# Side-chain changes in a minibinder against ribonuclease VapC

The target is the bacterial ribonuclease VapC.

Target sequence: MSGLVLDCSVAVSWCFEDEATPETDAILERVRDEGAIVPALWHLELGNVLIQAERRGRLAAADTTQRLELISALPISADDDSPDRALRVVLTLARAQGLTTYDAAYLELAMRKGLPLASKDKALLEAAERCGVARLPD

Starting binder: SRADATPAQRAFRRKWIYRVARILVRMGRSGKNPENFRALLPVFKKILRESVDLSEDEKAEILARFQ

A model of the two together, with the target as the first chain:
Amino acid sequence: MSGLVLDCSVAVSWCFEDEATPETDAILERVRDEGAIVPALWHLELGNVLIQAERRGRLAAADTTQRLELISALPISADDDSPDRALRVVLTLARAQGLTTYDAAYLELAMRKGLPLASKDKALLEAAERCGVARLPD
Amino acid sequence: SRADATPAQRAFRRKWIYRVARILVRMGRSGKNPENFRALLPVFKKILRESVDLSEDEKAEILARFQ
Repeated sequence: MSGLVLDCSVAVSWCFEDEATPETDAILERVRDEGAIVPALWHLELGNVLIQAERRGRLAAADTTQRLELISALPISADDDSPDRALRVVLTLARAQGLTTYDAAYLELAMRKGLPLASKDKALLEAAERCGVARLPD
Repeated sequence: SRADATPAQRAFRRKWIYRVARILVRMGRSGKNPENFRALLPVFKKILRESVDLSEDEKAEILARFQ
């Protein structure tokens, strides 16, 4: 299976020029080429970051629409929602790795699918390494 | 209104458009997964066409990079 698990933090970096790095641009190109899978919560998480940026005056609503139009054209698919997985497997992983349940959802998905995990979150990348999940950037 | 933006806000939006253009040019030149490139390019062209932050000459210059 090709592709990667995409943490919201990376997609956020694509929306703001002052967060651009060569590493996050390279991940965008890889998502274009190989696709990405995300937890069901991912779209709500991205939307929340963008609405907060609007409230702080960082983006106009039209800017948000443009960012979302481009992101929606990328080959990003949502994983199935599973309340049982969230309350059992993901919670246990969060405790073991010292992560939030939201961050552990990404790690659990990467482990279950056997895919690398792309993130800007140092704690999440360190947990991925401990769990044998390939990380981006490496 | 986007037309009422400060110079800093306009510069921020312009830089973002040029960044996306650079990424898409590299995607097109790579030849990898051309179907995904073909899905992205029309969306970008719409954003560029509707921009109030670039001149028509600047838009034409950016579009020429995809020839």

Every structure and binding outcome here comes from prediction rather than measurement.

## Step 1: Arg2 to Gly and Ile47 to Tyr

With Arg2 to Gly and Ile47 to Tyr, predicted binding weakens relative to the starting binder, which remains the parent sequence. There, the loop residue Arg2 touches the target's Ala62, Asp63 and Gln66, while Ile47 in helix 2 rests against the target's Gln66 and Leu70. The variant cannot be placed reliably on the target, and either change could be responsible.

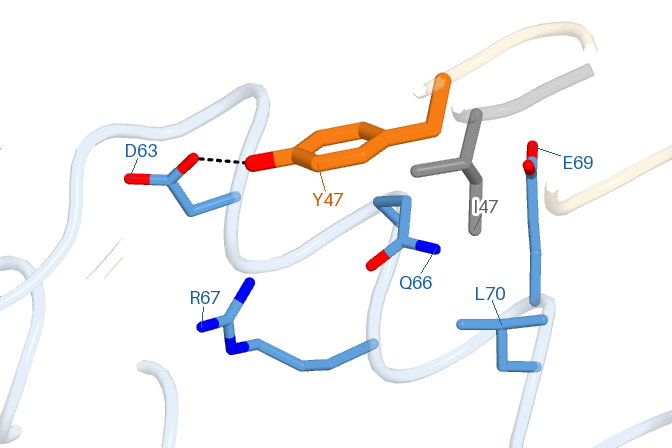
Ile47 to Tyr near the target's Gln66 and Leu70, with the old side chain gray, the new one orange and target residues blue. Each close-up shows one of several predicted models, with close polar atoms joined by dashes; the text counts only contacts that most of the models share.

## Step 2: Trp16 to Val

Taken on its own, Trp16 to Val is predicted to disfavor binding, so the parent sequence stands. From helix 1, Trp16 hydrogen-bonds to the backbone of the target's Trp14 and lies against its Gln66, Arg67 and Leu70. Valine has neither the broad ring nor its NH, which may explain why the variant finds no convincing binding position.

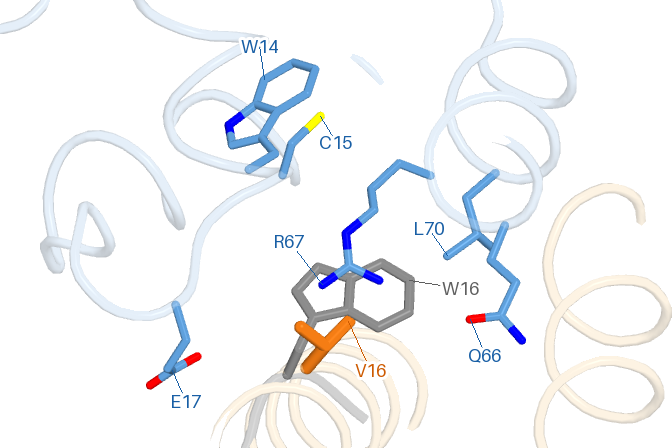
Trp16 to Val, overlaid on the earlier design's pose, with the target's Trp14, Gln66, Arg67 and Leu70.

## Step 3: Met27 to Ala and Lys46 to Ile

Swap in Met27 to Ala and Lys46 to Ile, and the binder is expected to end up weaker. In the parent sequence, Met27 in helix 1 leans on the target's Arg32, and Lys46 in helix 2 forms a salt bridge with the target's Glu69. Less packing surface or the missing charge could be the cause, but the variant's placement is too uncertain to tell. Neither change is kept.

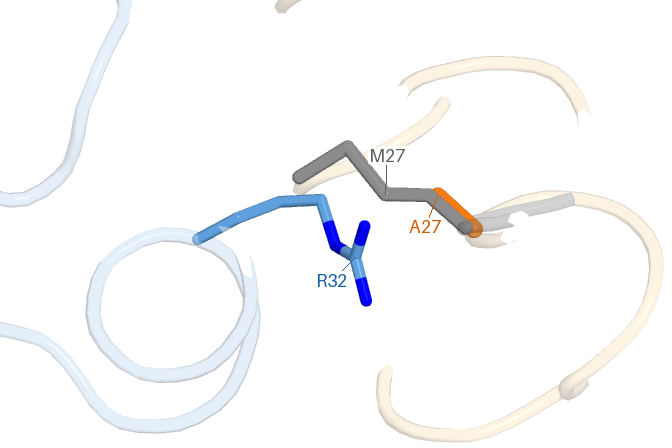
Met27 to Ala beside the target's Arg32.

## Step 4: Arg2 to Leu

For Arg2 to Leu, the prediction is greatly improved binding, and the change enters the parent sequence. Leucine keeps the contact with the target's Ala62 but gives up a salt bridge to Asp63 and a hydrogen bond to Gln66. Meanwhile, the binder's Gln9 and Phe12 settle against the target's Leu59, Gln9 also reaches Ala60, and the binder's Arg13 stops packing against Asp63. A nonpolar side chain may suit this spot by letting helix 1 sit closer to the neighboring target loop.

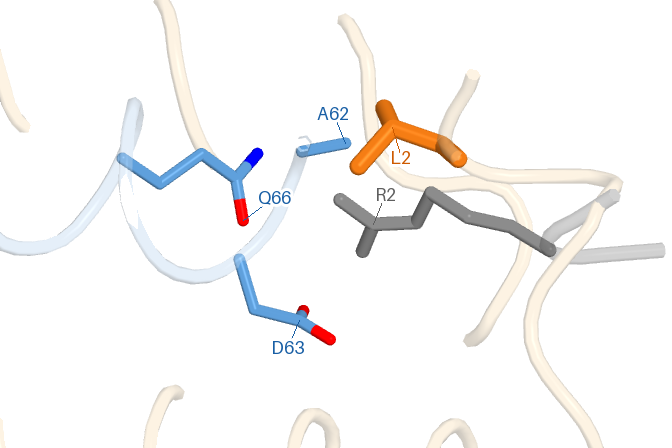
Arg2 to Leu with the target's Ala62, Asp63 and Gln66.

## Step 5: Ala5 to Val

By itself, Ala5 to Val strongly disfavors computed binding and is dropped. Ala5, in the binder's opening loop, only grazes the target's Ala60, and valine makes no lasting contact. The binder's Leu2 loses the target's Ala62, and Gln9 loses the target's Leu59 and Ala60, suggesting that the branched side chain disturbs how this end of the binder sits.

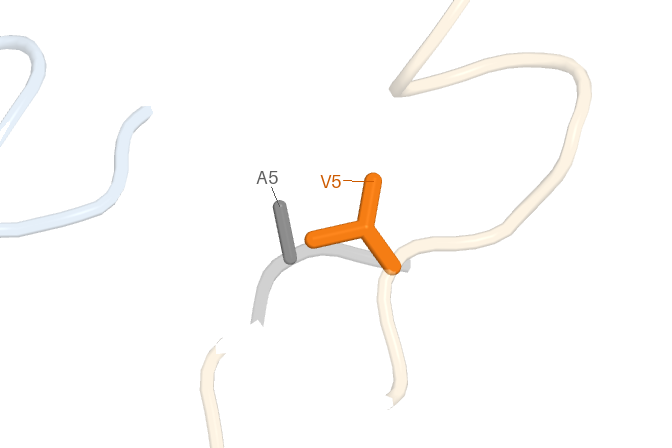
Ala5 to Val, with the old binder overlaid on the new pose and no target residue near enough to draw.

## Step 6: Lys15 to Ser

Change Lys15 to Ser and the modelled binder comes out weaker, so lysine stays. Both side chains touch the target's Glu17 from helix 1, and the binder's Arg19 even gains a salt bridge to it. The contacts do not explain the decline, though removing a positive charge beside a glutamate may contribute.

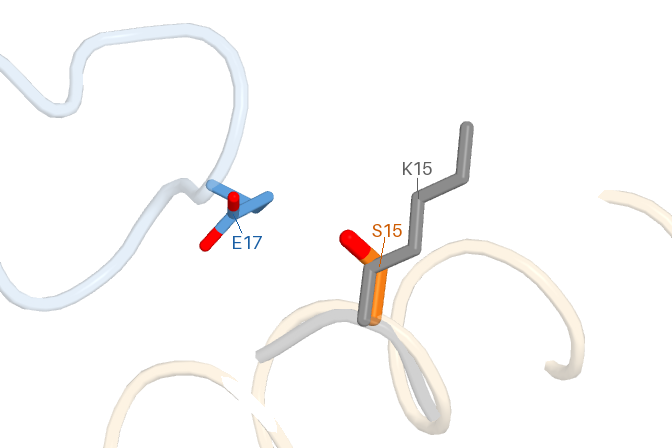
Lys15 to Ser next to the target's Glu17.

## Step 7: Arg13 to Val and Ile23 to Leu

With Arg13 to Val and Ile23 to Leu, predicted binding falls far below that of the parent sequence, and both are discarded. In helix 1, Arg13 pairs with the target's Asp63, while Ile23 fits against the target's Asp25 and Leu28. Valine cannot form a salt bridge and leucine branches differently, but the variant gives no dependable complex and the effects cannot be separated.

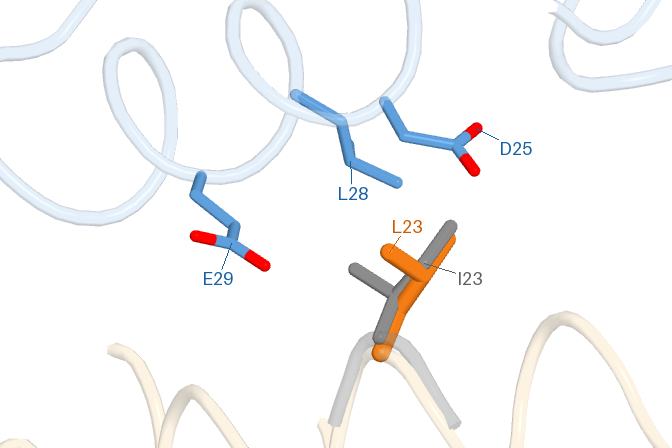
Ile23 to Leu with the target's Asp25, Leu28 and Glu29.

## Step 8: Val20 to Met

Taken alone, Val20 to Met is predicted to favor binding strongly, and it is carried forward. From the middle of helix 1, valine reaches only the target's Leu70, whereas methionine spans Leu28 and Leu70. The binder's Leu40 also closes onto Leu70, although its Arg19 loses a hydrogen bond to the target's Trp14 backbone. The longer, flexible side chain probably fills hydrophobic space that valine leaves open.

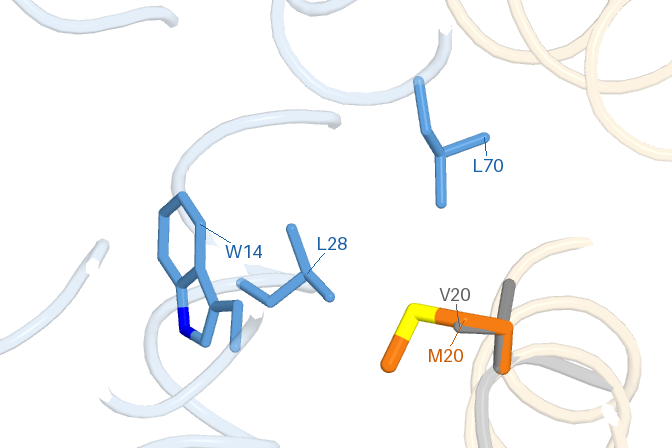
Val20 to Met among the target's Trp14, Leu28 and Leu70.

## Step 9: Met27 to Trp

Swap in Met27 to Trp and the expected result is a much weaker binder, so methionine remains. Met27 lies along the target's Leu28, Glu29 and Arg32 and makes a backbone hydrogen bond to that arginine. Tryptophan touches Arg32 and Leu74 but loses the rest, and the binder's Ser30 loses its own hydrogen bond to Arg32. The rigid ring seems too bulky to preserve the local fit.

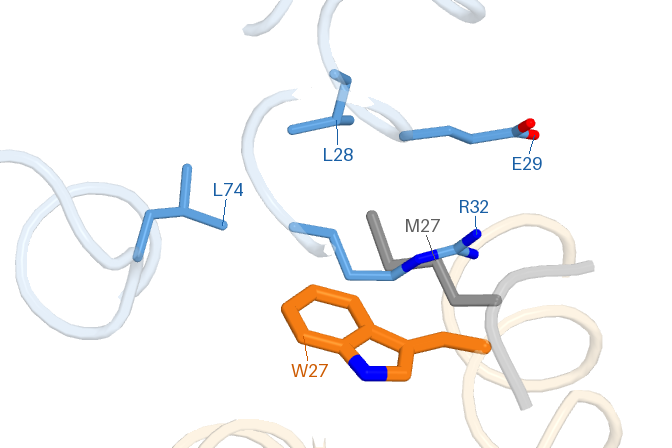
Met27 to Trp with the target's Leu28, Glu29, Arg32 and Leu74.

## Step 10: Trp16 to Tyr

For Trp16 to Tyr, computed binding is sharply weakened, and the parent sequence holds. Tyrosine still meets the target's Arg67 and Leu70, but loses Cys15, Gln66 and the hydrogen bond to the Trp14 backbone. New contacts elsewhere do not make up for it. The site apparently needs tryptophan's particular shape and hydrogen-bond geometry.

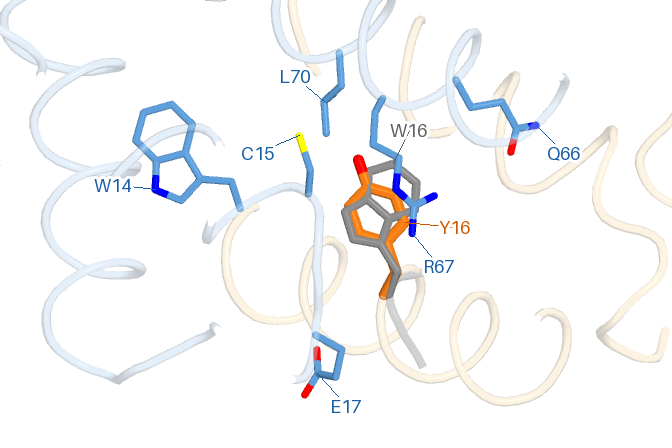
Trp16 to Tyr amid the target's Trp14, Cys15, Gln66, Arg67 and Leu70.

## Step 11: Arg13 to Lys and Arg19 to Trp

Taken together, Arg13 to Lys and Arg19 to Trp heavily disfavor predicted binding, and neither is kept. Lys13 preserves the salt bridge to the target's Asp63 and adds a hydrogen bond to Gln66. Further along helix 1, Trp19 still covers the target's Trp14, Glu17 and Ala20, but lacks arginine's salt bridge to Asp25 and its hydrogen bonds to the Ser13 and Phe16 backbone. That lost polar network is the likelier cause, though it is not isolated here.

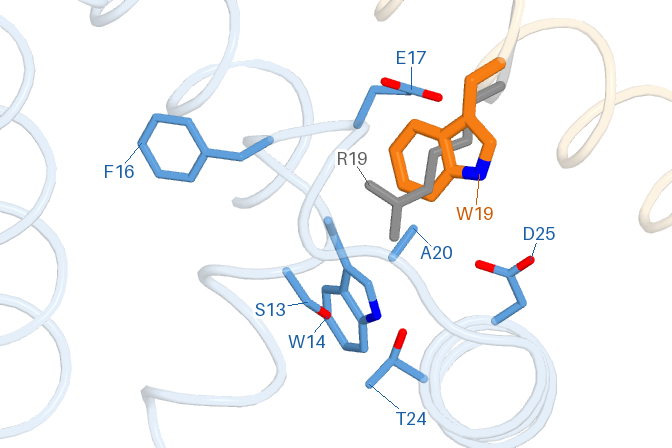
Arg19 to Trp with the target's Ser13, Trp14, Phe16, Glu17 and Asp25.

## Step 12: Lys15 to Asn and Met20 to Phe

Change Lys15 to Asn and Met20 to Phe, and the binder is modelled as far weaker, leaving the parent sequence in place. No trustworthy complex emerges. Asparagine removes the charge beside the target's Glu17, and phenylalanine may be too rigid to fit against the target's Leu28 and Leu70 as methionine does. Either or both could matter.

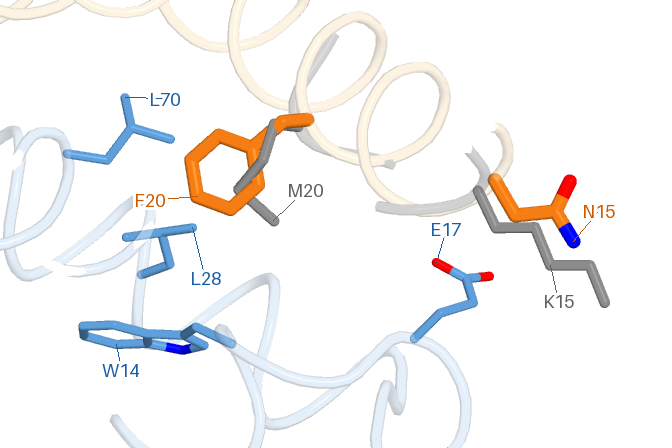
Met20 to Phe and Lys15 to Asn with the target's Trp14, Glu17, Leu28 and Leu70.

## Step 13: Arg13 to His and Arg26 to His

With Arg13 to His and Arg26 to His, predicted binding weakens, so both helix 1 arginines stay. His13 hydrogen-bonds to the target's Gln66 and Arg67, and His26 to the target's Glu29, but the salt bridges to Asp63 and Glu29 disappear. Histidine is mostly neutral, so it is plausibly a poorer partner for these acidic residues.

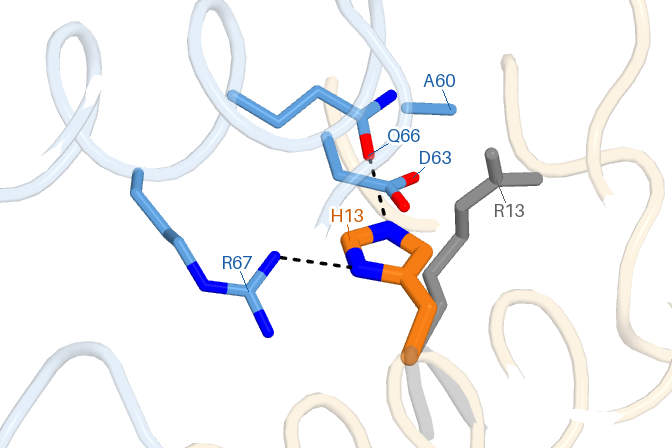
Arg13 to His near the target's Asp63, Gln66 and Arg67.

## Step 14: Phe37 to Trp

On its own, Phe37 to Trp is computed to disfavor binding and is set aside. Either ring, on helix 2, only brushes the target's Arg32. The binder's Leu40 loses contact with the target's Leu70, which hints at a shift of the helix, but the direct contacts offer no explanation.

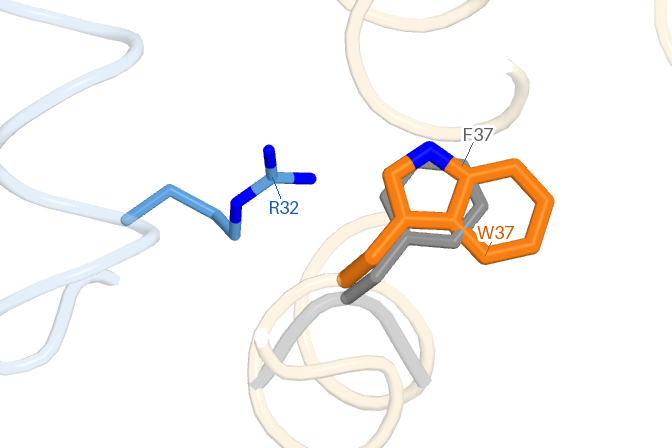
Phe37 to Trp beside the target's Arg32.

## Step 15: Phe12 to Asp and Lys32 to Arg

Swap in Phe12 to Asp and Lys32 to Arg, and the binder is predicted to end up stronger. Both join the parent sequence. In helix 1, Asp12 gives up phenylalanine's contacts with the target's Phe16, Asp18 and Leu59, keeps Glu17 and gains a salt bridge to Arg67. The binder's Trp16 now touches Glu17, and its Arg19 forms a salt bridge there.

In the loop between the helices, the binder's new Arg32 repeats lysine's contacts with the target's Arg32 and Asp33. The charge pair at position 12 is the more visible difference, but neither change can take sole credit.

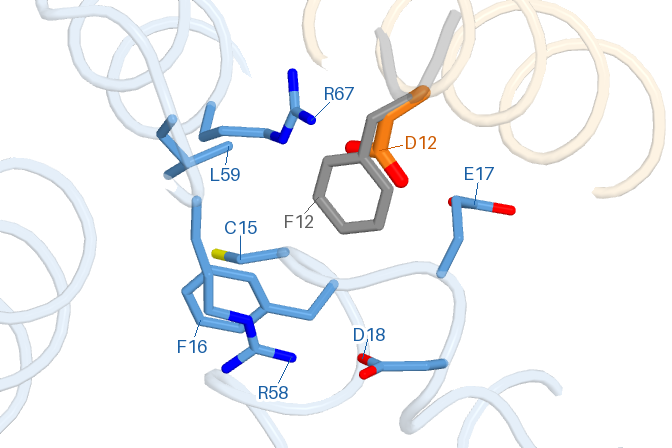
Phe12 to Asp with the target's Phe16, Glu17, Asp18, Leu59 and Arg67.

## Step 16: Phe37 to Val

For Phe37 to Val, modelled binding is much weaker than in the parent sequence, so phenylalanine is retained. Valine actually makes fuller contact with the target's Arg32. However, the binder's Met27 comes away from the target's Leu28 and Glu29, and Trp16 from the target's Gln66. Since larger and smaller replacements both fare worse, Phe37 may help set the binder's own shape.

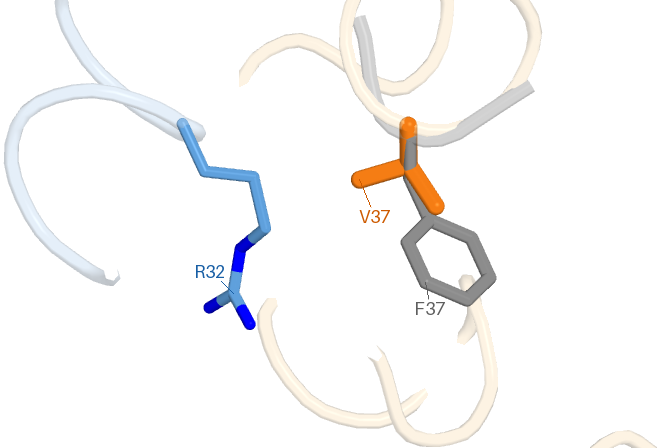
Phe37 to Val next to the target's Arg32.

## Step 17: Asn36 to Leu

Taken by itself, Asn36 to Leu is expected to disfavor binding severely and is not adopted. Both side chains sit against the target's Arg32 and Pro75 from helix 2, but only asparagine hydrogen-bonds to that arginine's backbone. The binder's Trp16 and Met20 also lose some packing, so this bond may help align the wider interface.

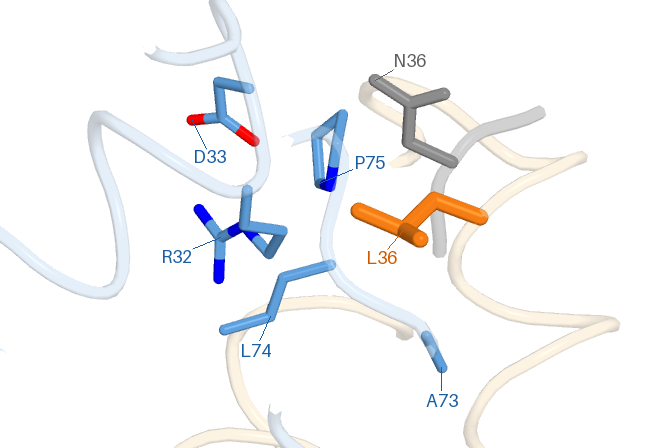
Asn36 to Leu with the target's Arg32, Asp33 and Pro75.

## Step 18: Met27 to Tyr

Change Met27 to Tyr and the prediction is a far weaker binder, so the parent sequence is unchanged. Tyrosine hydrogen-bonds to the backbone of the target's Arg32 and touches Asp33, but leaves Leu28 and Glu29. As with tryptophan, the binder's Arg26 stops packing against Glu29 and its Ser30 loses a hydrogen bond. These aromatic rings seem unable to follow the surface as methionine does.

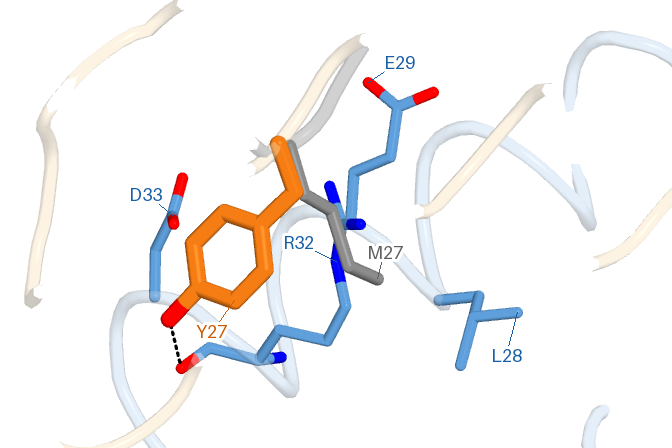
Met27 to Tyr with the target's Leu28, Glu29, Arg32 and Asp33.

## The best design and what VapC wants

The best design carries Arg2 to Leu, Phe12 to Asp, Val20 to Met and Lys32 to Arg. It is predicted to bind far better than the starting binder, with a confidently modelled interface.

Final sequence: SLADATPAQRADRRKWIYRMARILVRMGRSGRNPENFRALLPVFKKILRESVDLSEDEKAEILARFQ

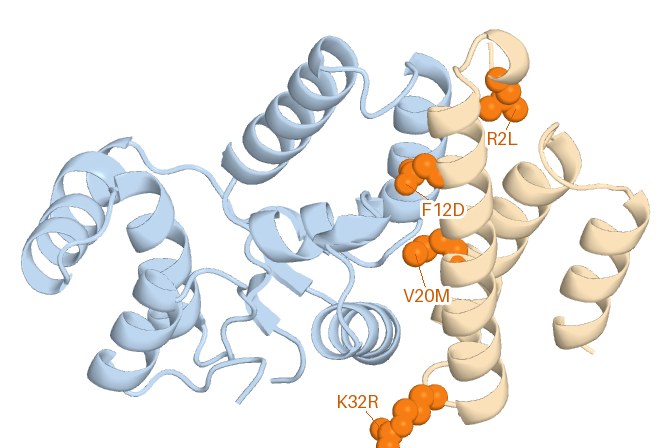
The whole final complex, with the target pale blue, the binder pale orange and the side chains that differ from the start as orange spheres.

The predictions favor a closely fitted hydrophobic center over the target's Leu28 and Leu70. On the binder, that means tryptophan at 16, with its hydrogen bond to the target backbone, and flexible methionines at 20 and 27, supported by Ile23, Leu40, Val43 and Ile47. At the edge, leucine is preferred to arginine at binder position 2.

Around that center, they favor complementary charges. The binder's Arg13, Lys15, Arg19, Arg26 and Lys46 face the target's Asp63, Glu17, Asp25, Glu29 and Glu69, respectively, and its Asp12 pairs with the target's Arg67. Most of these positions are changed only alongside another, so their individual weights are uncertain. Hydrogen bonds to the target backbone, notably from the binder's Asn36, also appear valuable.

The predictions argue against valine or tyrosine at binder position 16, large aromatics at 27, leucine at 36, and removing positive charges that face acidic residues. They also favor leaving the binder's Ala5 and Phe37 alone, even though both make only glancing contact with the target.